Antibody variants against the circadian clock protein KaiB

The target is the bacterial circadian clock protein KaiB: MNSEHENTAGSDDPEVWELRLYVAGQTPKSMQALQNLRRICEEHLAGRYRIEVIDLHKHPKLAKQDEIVAIPTLVRKLPDPIRRVIGDLSNVEKALIGLQLVPASTP

The starting Fv, numbered sequentially along each chain (H: marks heavy residues, L: light ones, and KaiB residues have no prefix), is: VH: QVQLVQSGAEVKKPGASVKVSCKASGYISISMEINWVRQAPGQGLEWMGWISIKYGVKDYAQKVQGRVTMTADTSTSTAYMDLRSLRSDDTAVYYCARIGYENGFLGLDVWGQGTTVTVSS VL: DIVMTQTPLSLSVTPGQPASISCKSSQSFNDKYNFLFLYWYLQKPGQPPQLLIYELSKRASGVPDRFSGSGSGTDFTLKISRVEAEDVGIYYCMQSLQDPITFGQGTKVEIK

This is the structural model for those sequences.
């Protein structure tokens, strides 16, 4: 513990989710994914998220580096573990499960 | 949270070259793009091109193609714009700006302070 | 290249009165999500441009609610509901729908 005990009445820093949305230019499917992601994040993570949009037409080497096999793809970098959700996020229930915002159903 | 700081003013003769630097500080995303925009005295804004700081991927506006080189030094988070064969109509304020991708498409949301380049005959 | 054409190029406004600036694009923003790539900037005297409006109608952080953006197709508008002395400067529309990024010619707003 290298930091002095905090005597402030403030709360601990909130956990901020770090999300990357990989898109291929400005296609309708990619833009739909962004709009769906923004809606999901405002409903479930208001004030606790940061989305970075990454355009693979401009940054093609990032596809291999981040193991992106389909477009669009959402990657949750934080919190651990890393999660990937492929597609335009139009199925909100699958997206919520894939991001671990709701529990997966067990048969 | 990102700041862009540019090199100082330059006075050049026609036919010379100028190299303007743009140092980024704060959170530097893996896909950070530095765009260059110039403004001649009393005129509007003209986009010149962009470069990725981390990977050096770049594209230039057709009007300046052949006279401009954009480079980046990843270790210092600094982009450079080198304009050659200067003419009097290259006299302008040269800005660097990044495109913001946080939570959407923010456009050119962070700008450097500008670098005045004067080309006097 | 998409050409952005602003009108008027100069505007004198009595303090407290509204102002309206038009921007027309040479290509239509017809697709469902093209609105994401229209922007407005203010360049105050002696300063770099600053973002006012992004994604057609969203105000950037710290921008007062007297600024609003709207439009569709080729026709876009920035409105200032009550012009204040701090609003003096040159306003630019910008598109990033296609490279090259292009700006309108600018509209100089002055207080009379």
């Amino acid at each position: 513990m290298n930091s002095e005990h905090e005597n402030t009445a403030g709360s601990d820093d909130p956990e901020v989710w770090e999300l990357r949305l990989y898109v291929a230019g400005q296609t309708p499917k990619s833009m739909q994914a962004l709009q769906n992601l923004r809606r999901i994040c405002e409903e479930h993570l208001a004030g606790r998220y940061r989305i970075e949009v990454i355009d693979l037409h401009k940054h093609p080497k990032l596809a291999k580096q981040d193991e992106i096999v389909a477009i669009p793809t959402l990657v949750r970098k934080l919190p651990d573990p890393i999660r990937r959700v492929i597609g335009d996020l139009s199925n909100v229930e699958k997206a919520l499960i894939g991001l671990q915002l709701v529990p997966a159903s067990t048969p | 949270q990102v700041q862009l700081v540019q090199s100082g003013a330059e006075v050049k003769k026609p036919g010379a070259s100028v190299k303007v630097s743009c140092k980024a500080s704060g959170y530097i995303s893996i896909s950070m793009e530095i765009n260059w925009v110039r403004q001649a005295p009393g005129q509007g804004l003209e986009w010149m091109g962009w470069i990725s700081i981390k990977y050096g991927v770049k594209d230039y506006a057709q009007k300046v193609q052949g006279r401009v080189t954009m480079t980046a030094d990843t270790s210092t988070s600094t982009a450079y714009m080198d304009l050659r064969s200067l003419r009097s109509d290259d006299t302008a304020v040269y800005y660097c700006a990044r495109i913001g991708y946080e939570n959407g498409f923010l456009g050119l949301d962070v700008w450097g302070q500008g670098t005045t380049v004067t080309v006097s005959s | 290249d998409i050409v952005m054409t602003q009108t008027p190029l100069s505007l004198s406004v009595t303090p407290g009165q509204p102002a309206s600036i038009s921007c027309k694009s040479s290509q239509s923003f017809n697709d469902k999500y093209n609105f994401l790539f229209l922007y407005w900037y203010l360049q105050k005297p002696g300063q770099p441009p600053q973002l006012l409006i992004y994604e057609l109608s969203k105000r950037a952080s710290g921008v007062p609610d007297r600024f609003s953006g709207s439009g569709s197709g080729t026709d876009f508008t920035l409105k200032i509901s009550r012009v204040e002395a701090e609003d003096v400067g040159i306003y630019y529309c910008m598109q990033s729908l296609q490279d090259p990024i292009t700006f309108g010619q600018g509209t100089k707003v002055e207080i009379k």

All structures and outcomes here come from computation, and none has been measured in an experiment.

1. Does H:V57->S make the antibody bind KaiB better? Yes, predicted binding goes up, and this variant becomes the incumbent, the design that the next step builds on. Valine and serine alike only graze K58 from this CDR-H2 position. Elsewhere, H:I30 gains contact with I54 and L:Y33 loses a hydrogen bond to Q32. A small polar group may suit the neighbourhood of a lysine, but the contacts give no clear explanation.

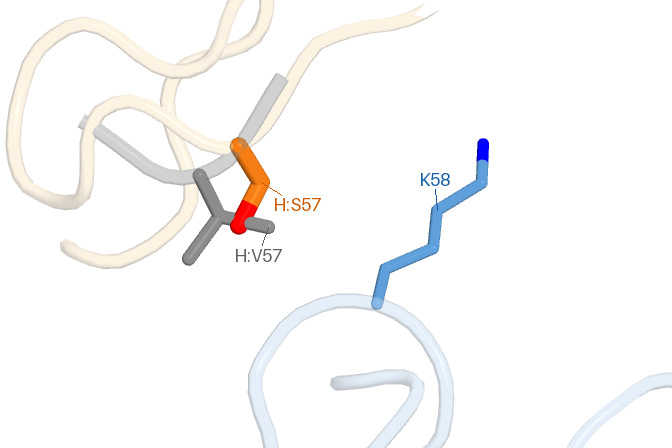
H:V57->S beside K58, with the old side chain gray, the new one orange and KaiB residues blue. The close-ups each come from a single predicted structure, whose polar contacts are dashed; the text counts only contacts that most of the models share.

2. Do H:Y101->D and L:Y33->N leave KaiB bound more firmly than the incumbent does? No, far less firmly by prediction, so the pair is dropped. In the incumbent, H:Y101 of CDR-H3 lies against V53, pairs with its backbone and hydrogen-bonds to K58, while L:Y33 of CDR-L1 covers P28, M31, Q32 and Q35. The variant cannot be placed reliably. Losing aromatic surface is a plausible cause, though this step cannot separate the changes.

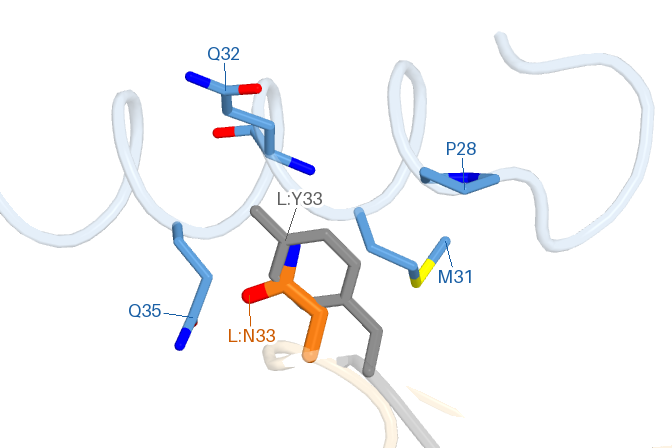
L:Y33->N with KaiB's P28, M31, Q32 and Q35.

3. If H:I30->V and L:L36->I went in, would the complex be more or less stable? About equally stable, as modelled, and the incumbent stays. In CDR-H1, the shorter valine keeps R20 and L62, loses I54 and adds a backbone hydrogen bond to E52. In CDR-L1, isoleucine meets M31 just as leucine does, while nearby L:Y33 loses Q35. Both changes preserve hydrophobic character, which probably explains the small effect.

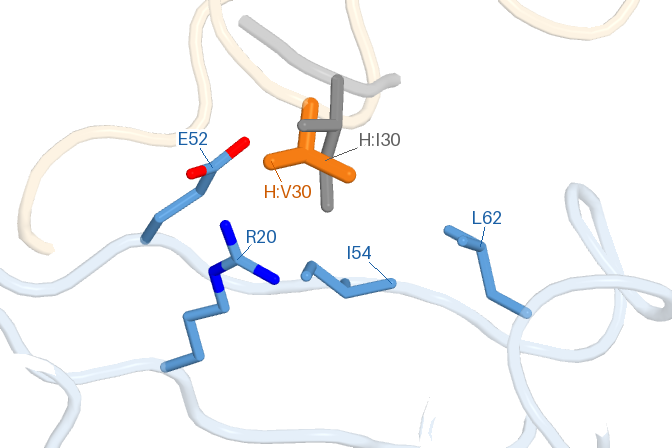
H:I30->V among KaiB's R20, E52, I54 and L62.

4. Would H:S31->T and L:Y33->N be worth keeping? Yes, computed binding improves, and both join the incumbent. Threonine rests against H59 as serine does, and neighbouring H:I30 trades L62 for E52. Asparagine retains only M31 of the tyrosine's partners, so the contacts do not readily explain the gain. That ring appears dispensable, which points to H:Y101->D as the likelier trouble in step 2.

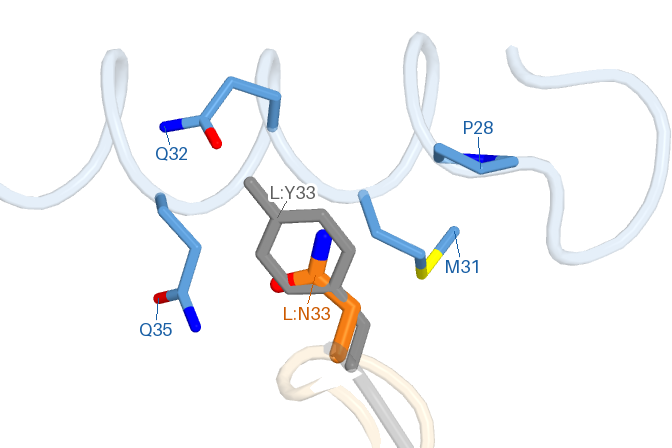
L:Y33->N shown against P28, M31, Q32 and Q35 of KaiB.

5. Better, worse or tie: which tag fits H:I99->R with H:N103->H? Better, by prediction, and both CDR-H3 changes carry forward. Histidine preserves the asparagine's hydrogen bonds with R38 and I51, adds one to the backbone of Y49, and lies against Y49, R50 and I51. Arginine puts a positive charge near K58, which isoleucine only brushes. The ring's fuller fit along the strand may outweigh that repulsion, but neither change is tested alone.

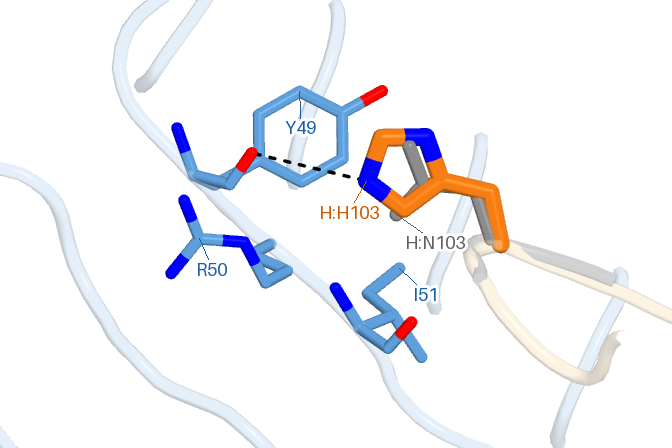
H:N103->H alongside KaiB's Y49, R50 and I51.

6. Is H:Y101->E with H:F105->Q expected to enhance or reduce affinity? It is expected to reduce it greatly, and the incumbent stands. Glutamate loses the tyrosine's backbone pairing with V53 and its bond to K58, scarcely reaching I51 and V53. Glutamine keeps L34 but gives up the phenylalanine's M31 and V53, and H:E33 parts from H59. Flexible polar side chains are probably poor substitutes for rings on this hydrophobic patch.

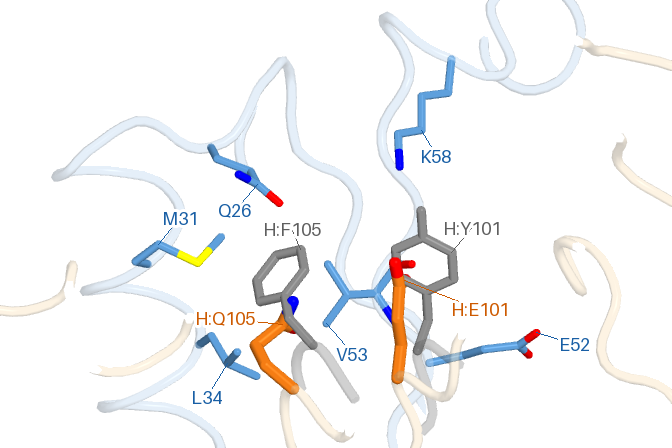
H:F105->Q and H:Y101->E with KaiB's Q26, M31, L34, E52, V53 and K58.

7. Do H:I30->K and L:F37->Q make the antibody bind better? No, it is predicted to bind far worse, and neither is kept. Lysine exchanges the isoleucine's contacts with R20, E52 and I54 for a like charge beside R20. In CDR-L1, glutamine only skims Q26, where phenylalanine sits snugly. The antibody shifts, and H:Y101 loses its backbone pairing with V53. Repulsion and lost packing could both contribute.

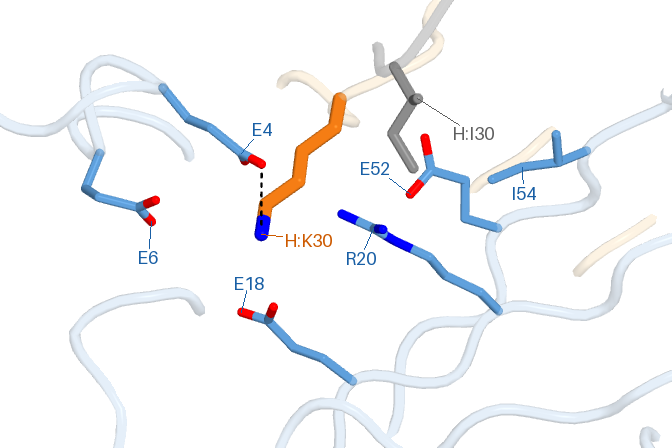
H:I30->K with KaiB residues including E18, R20, E52 and I54.

8. Is KaiB held more firmly with H:E33->K and H:S57->Y? No, much less firmly in the model, so the incumbent remains. There, H:E33 of CDR-H1 forms a salt bridge with K58 and a hydrogen bond to H59, and H:S57 by now bonds to H59 and the backbone of K58. The variant yields no trustworthy arrangement. Lysine would presumably repel K58, and tyrosine may crowd a spot that serine fits.

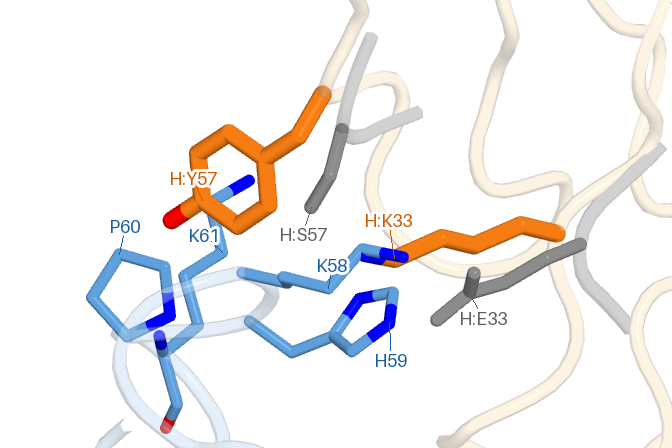
H:S57->Y and H:E33->K laid onto the earlier design's pose, near K58, H59, P60 and K61.

9. With L:F37->T, would the complex be more or less stable? Less stable, the calculation says, and the change is set aside. Threonine hardly reaches Q26, against which the phenylalanine ring rests. H:T31 gains hydrogen bonds to E52 and H:L106 meets M31, but H:H103 loses its packing with Y49 and R50 and a bond to I51. This lone change suggests that the ring both covers Q26 and helps seat CDR-H3.

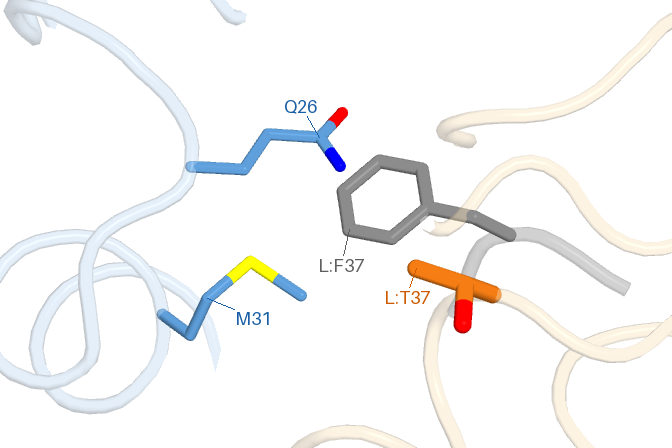
L:F37->T next to KaiB's Q26 and M31.

10. If L:N33->R were adopted, would it be worth keeping? Not especially; predicted binding barely changes, so the incumbent retains asparagine. Arginine maintains the contact with M31 and adds a hydrogen bond to Q32. That bond may only repay the cost of ordering a long side chain and displacing its water.

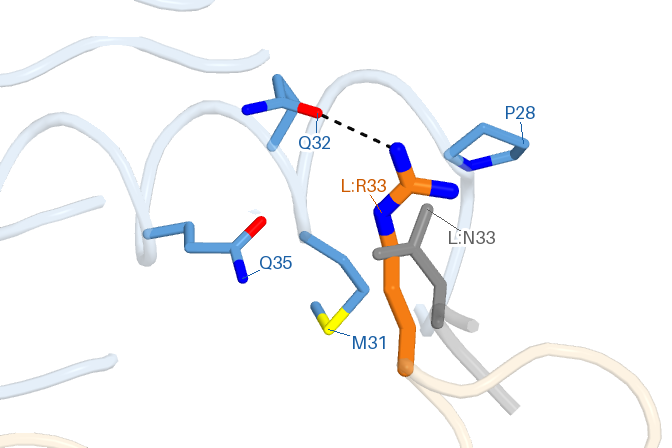
L:N33->R near KaiB's P28, M31, Q32 and Q35.

11. Does H:E102->K with H:G104->I rate as better, worse or a tie? Worse by a wide computed margin, and both are discarded. Glutamate lies along R50, whereas lysine turns to E6 and N7. Isoleucine presses on V53, where glycine only lightly meets L34, R38 and V53. The antibody moves, breaking the backbone pairing of H:Y101 with V53. Charge reversal beside R50 and extra bulk within CDR-H3 are both plausible causes.

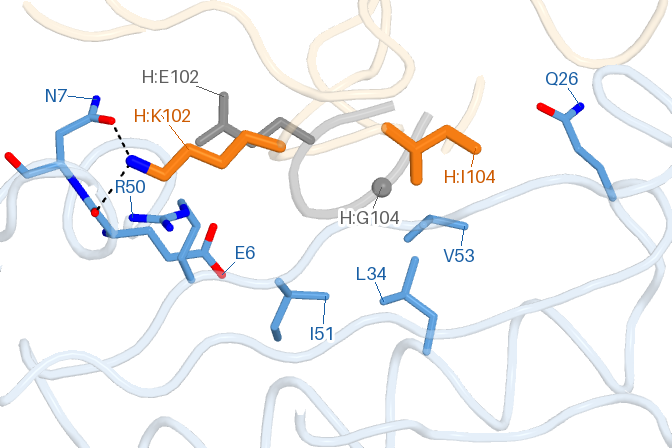
H:E102->K and H:G104->I with KaiB residues including E6, N7, L34, R50 and V53.

12. Should H:I30->P with L:L97->I enhance affinity or reduce it? It is expected to reduce it, leaving the incumbent in place. Proline still touches E52 but loses R20, I54 and the backbone hydrogen bond to E52. In CDR-L3, the backbone bond to Q26 survives the switch to isoleucine. Proline, which is rigid and lacks an amide hydrogen, is the likelier cause, though it is not isolated here.

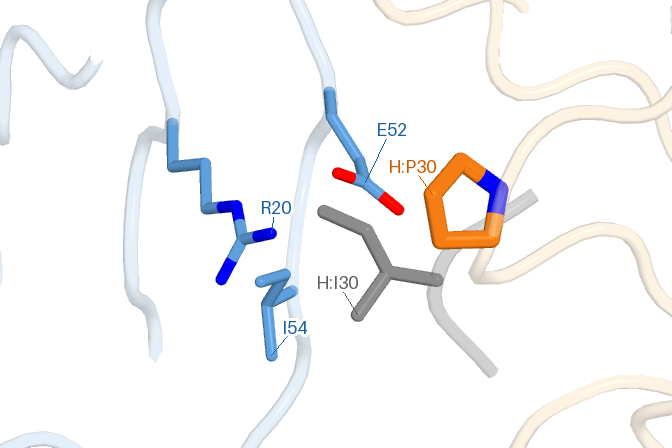
H:I30->P beside KaiB's R20, E52 and I54.

13. Do H:Y27->L and H:S52->K improve binding? No, modelled binding falls sharply, and the incumbent is unchanged. H:Y27 of CDR-H1 has only glancing contact with R50 and E52, as does H:S52 of CDR-H2 with H59. With no dependable structure for the variant, these contacts do not explain the fall. The tyrosine might support its loop, or lysine might fit badly near H59.

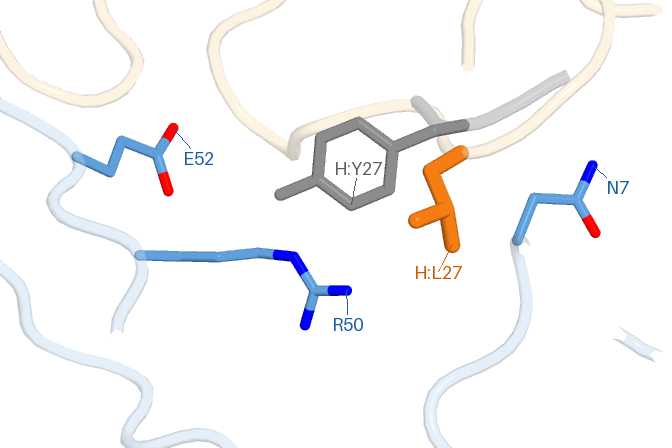
H:Y27->L with KaiB's N7, R50 and E52.

14. Would H:Y101->L and L:F37->I grip KaiB more firmly than the incumbent does? No, less firmly according to the prediction, so neither carries forward. Leucine merely brushes I51, giving up the tyrosine's hold on V53 and K58, while isoleucine falls away from Q26. H:H103 also loosens from R50 and I51, although L:F35 gains Q35. Hydrophobic character alone seems insufficient to replace this pair of rings.

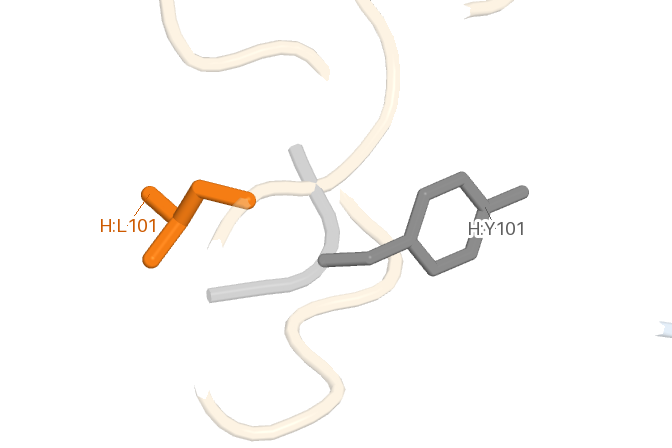
H:Y101->L, with the old binder laid onto the new pose and no KaiB residue close enough to draw.

15. Would H:I30->V and H:G104->L make the complex more or less stable? Far less stable, as computed, and the pair is dropped. Valine loses I54 but keeps R20 and E52. Leucine just reaches R38, losing the glycine's light contact with L34 and V53, and adjacent H:H103 loses R50 and a bond to I51. Since valine appears tolerated in step 3, leucine is the probable cause: the loop may need glycine's small size or flexibility.

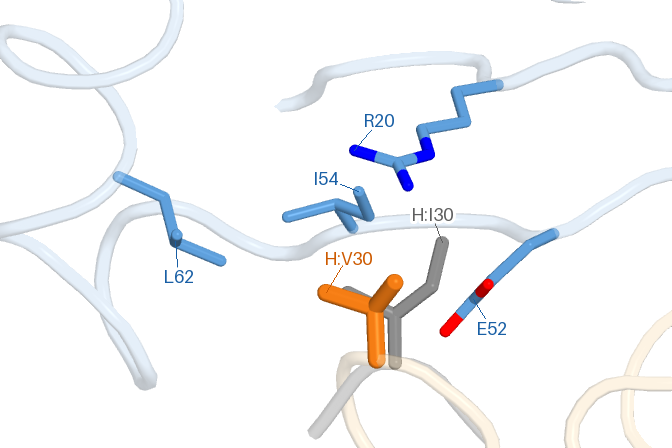
H:I30->V shown with R20, E52, I54 and L62 of KaiB.

16. Is H:R99->E with H:F105->G expected to raise or lower affinity? It is expected to lower it greatly, and the incumbent holds. Glutamate would remove the like charge beside K58, but glycine strips away the ring that covers M31, L34 and V53. No reliable binding geometry emerges. Loss of the ring is the likelier cause, in keeping with step 6, and the effect of glutamate alone remains unknown.

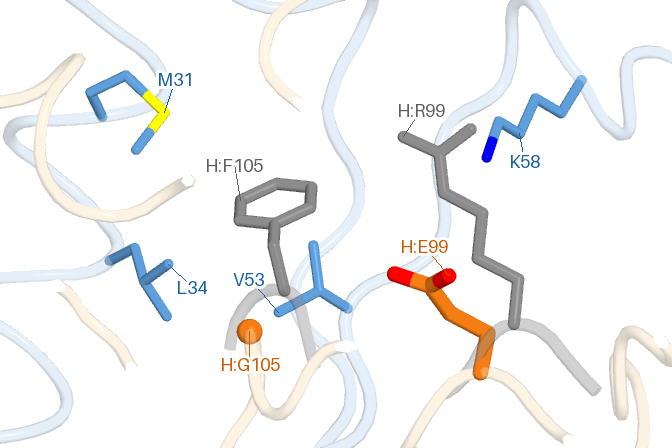
H:F105->G and H:R99->E with KaiB's M31, L34, V53 and K58.

The best design overall is the incumbent from step 5, carrying H:S31->T, H:V57->S, H:I99->R, H:N103->H and L:Y33->N. Its interface is modelled with confidence, and it is predicted to bind far better than the start.

Its sequence is: VH: QVQLVQSGAEVKKPGASVKVSCKASGYISITMEINWVRQAPGQGLEWMGWISIKYGSKDYAQKVQGRVTMTADTSTSTAYMDLRSLRSDDTAVYYCARRGYEHGFLGLDVWGQGTTVTVSS VL: DIVMTQTPLSLSVTPGQPASISCKSSQSFNDKNNFLFLYWYLQKPGQPPQLLIYELSKRASGVPDRFSGSGSGTDFTLKISRVEAEDVGIYYCMQSLQDPITFGQGTKVEIK

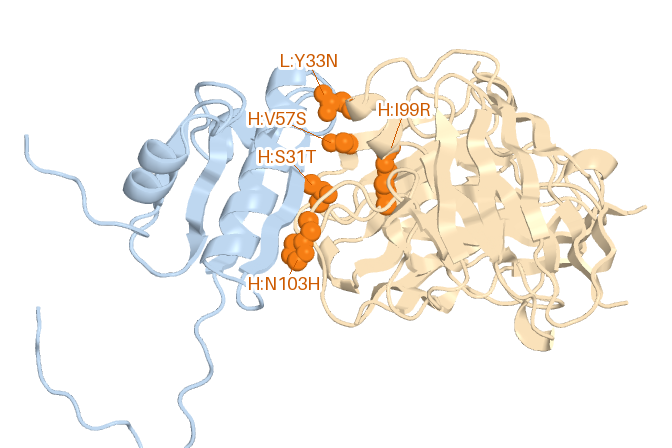
The whole final complex, with KaiB pale blue, the antibody pale orange and side chains that differ from the start as orange spheres.

What, then, does KaiB want from a binder? The predictions favor a CDR-H3 that pairs backbone to backbone with the strand from Y49 to V53, using H:Y101 and H:H103, with H:E102 beside R50 and glycine at H:104. They also favor aromatic rings at H:105, over M31, L34 and V53, and at L:37, against Q26. Around K58 and H59, the preferred design has acidic H:E33 and small, polar H:T31 and H:S57, while a branched hydrophobic residue at H:30 lies across R20 and E52. L:33 is more permissive, taking asparagine or arginine about equally.

The predictions disfavor variants that remove the rings at H:101, H:105 or L:37, add bulk at H:104, put proline at H:30, or bring lysine near R20, R50, K58 or H59. Positive charge is not excluded outright, since the best design carries H:R99 beside K58. Most of these preferences rest on paired changes; those supported by a change made alone are serine over valine at H:57, phenylalanine over threonine at L:37, and the tolerance at L:33.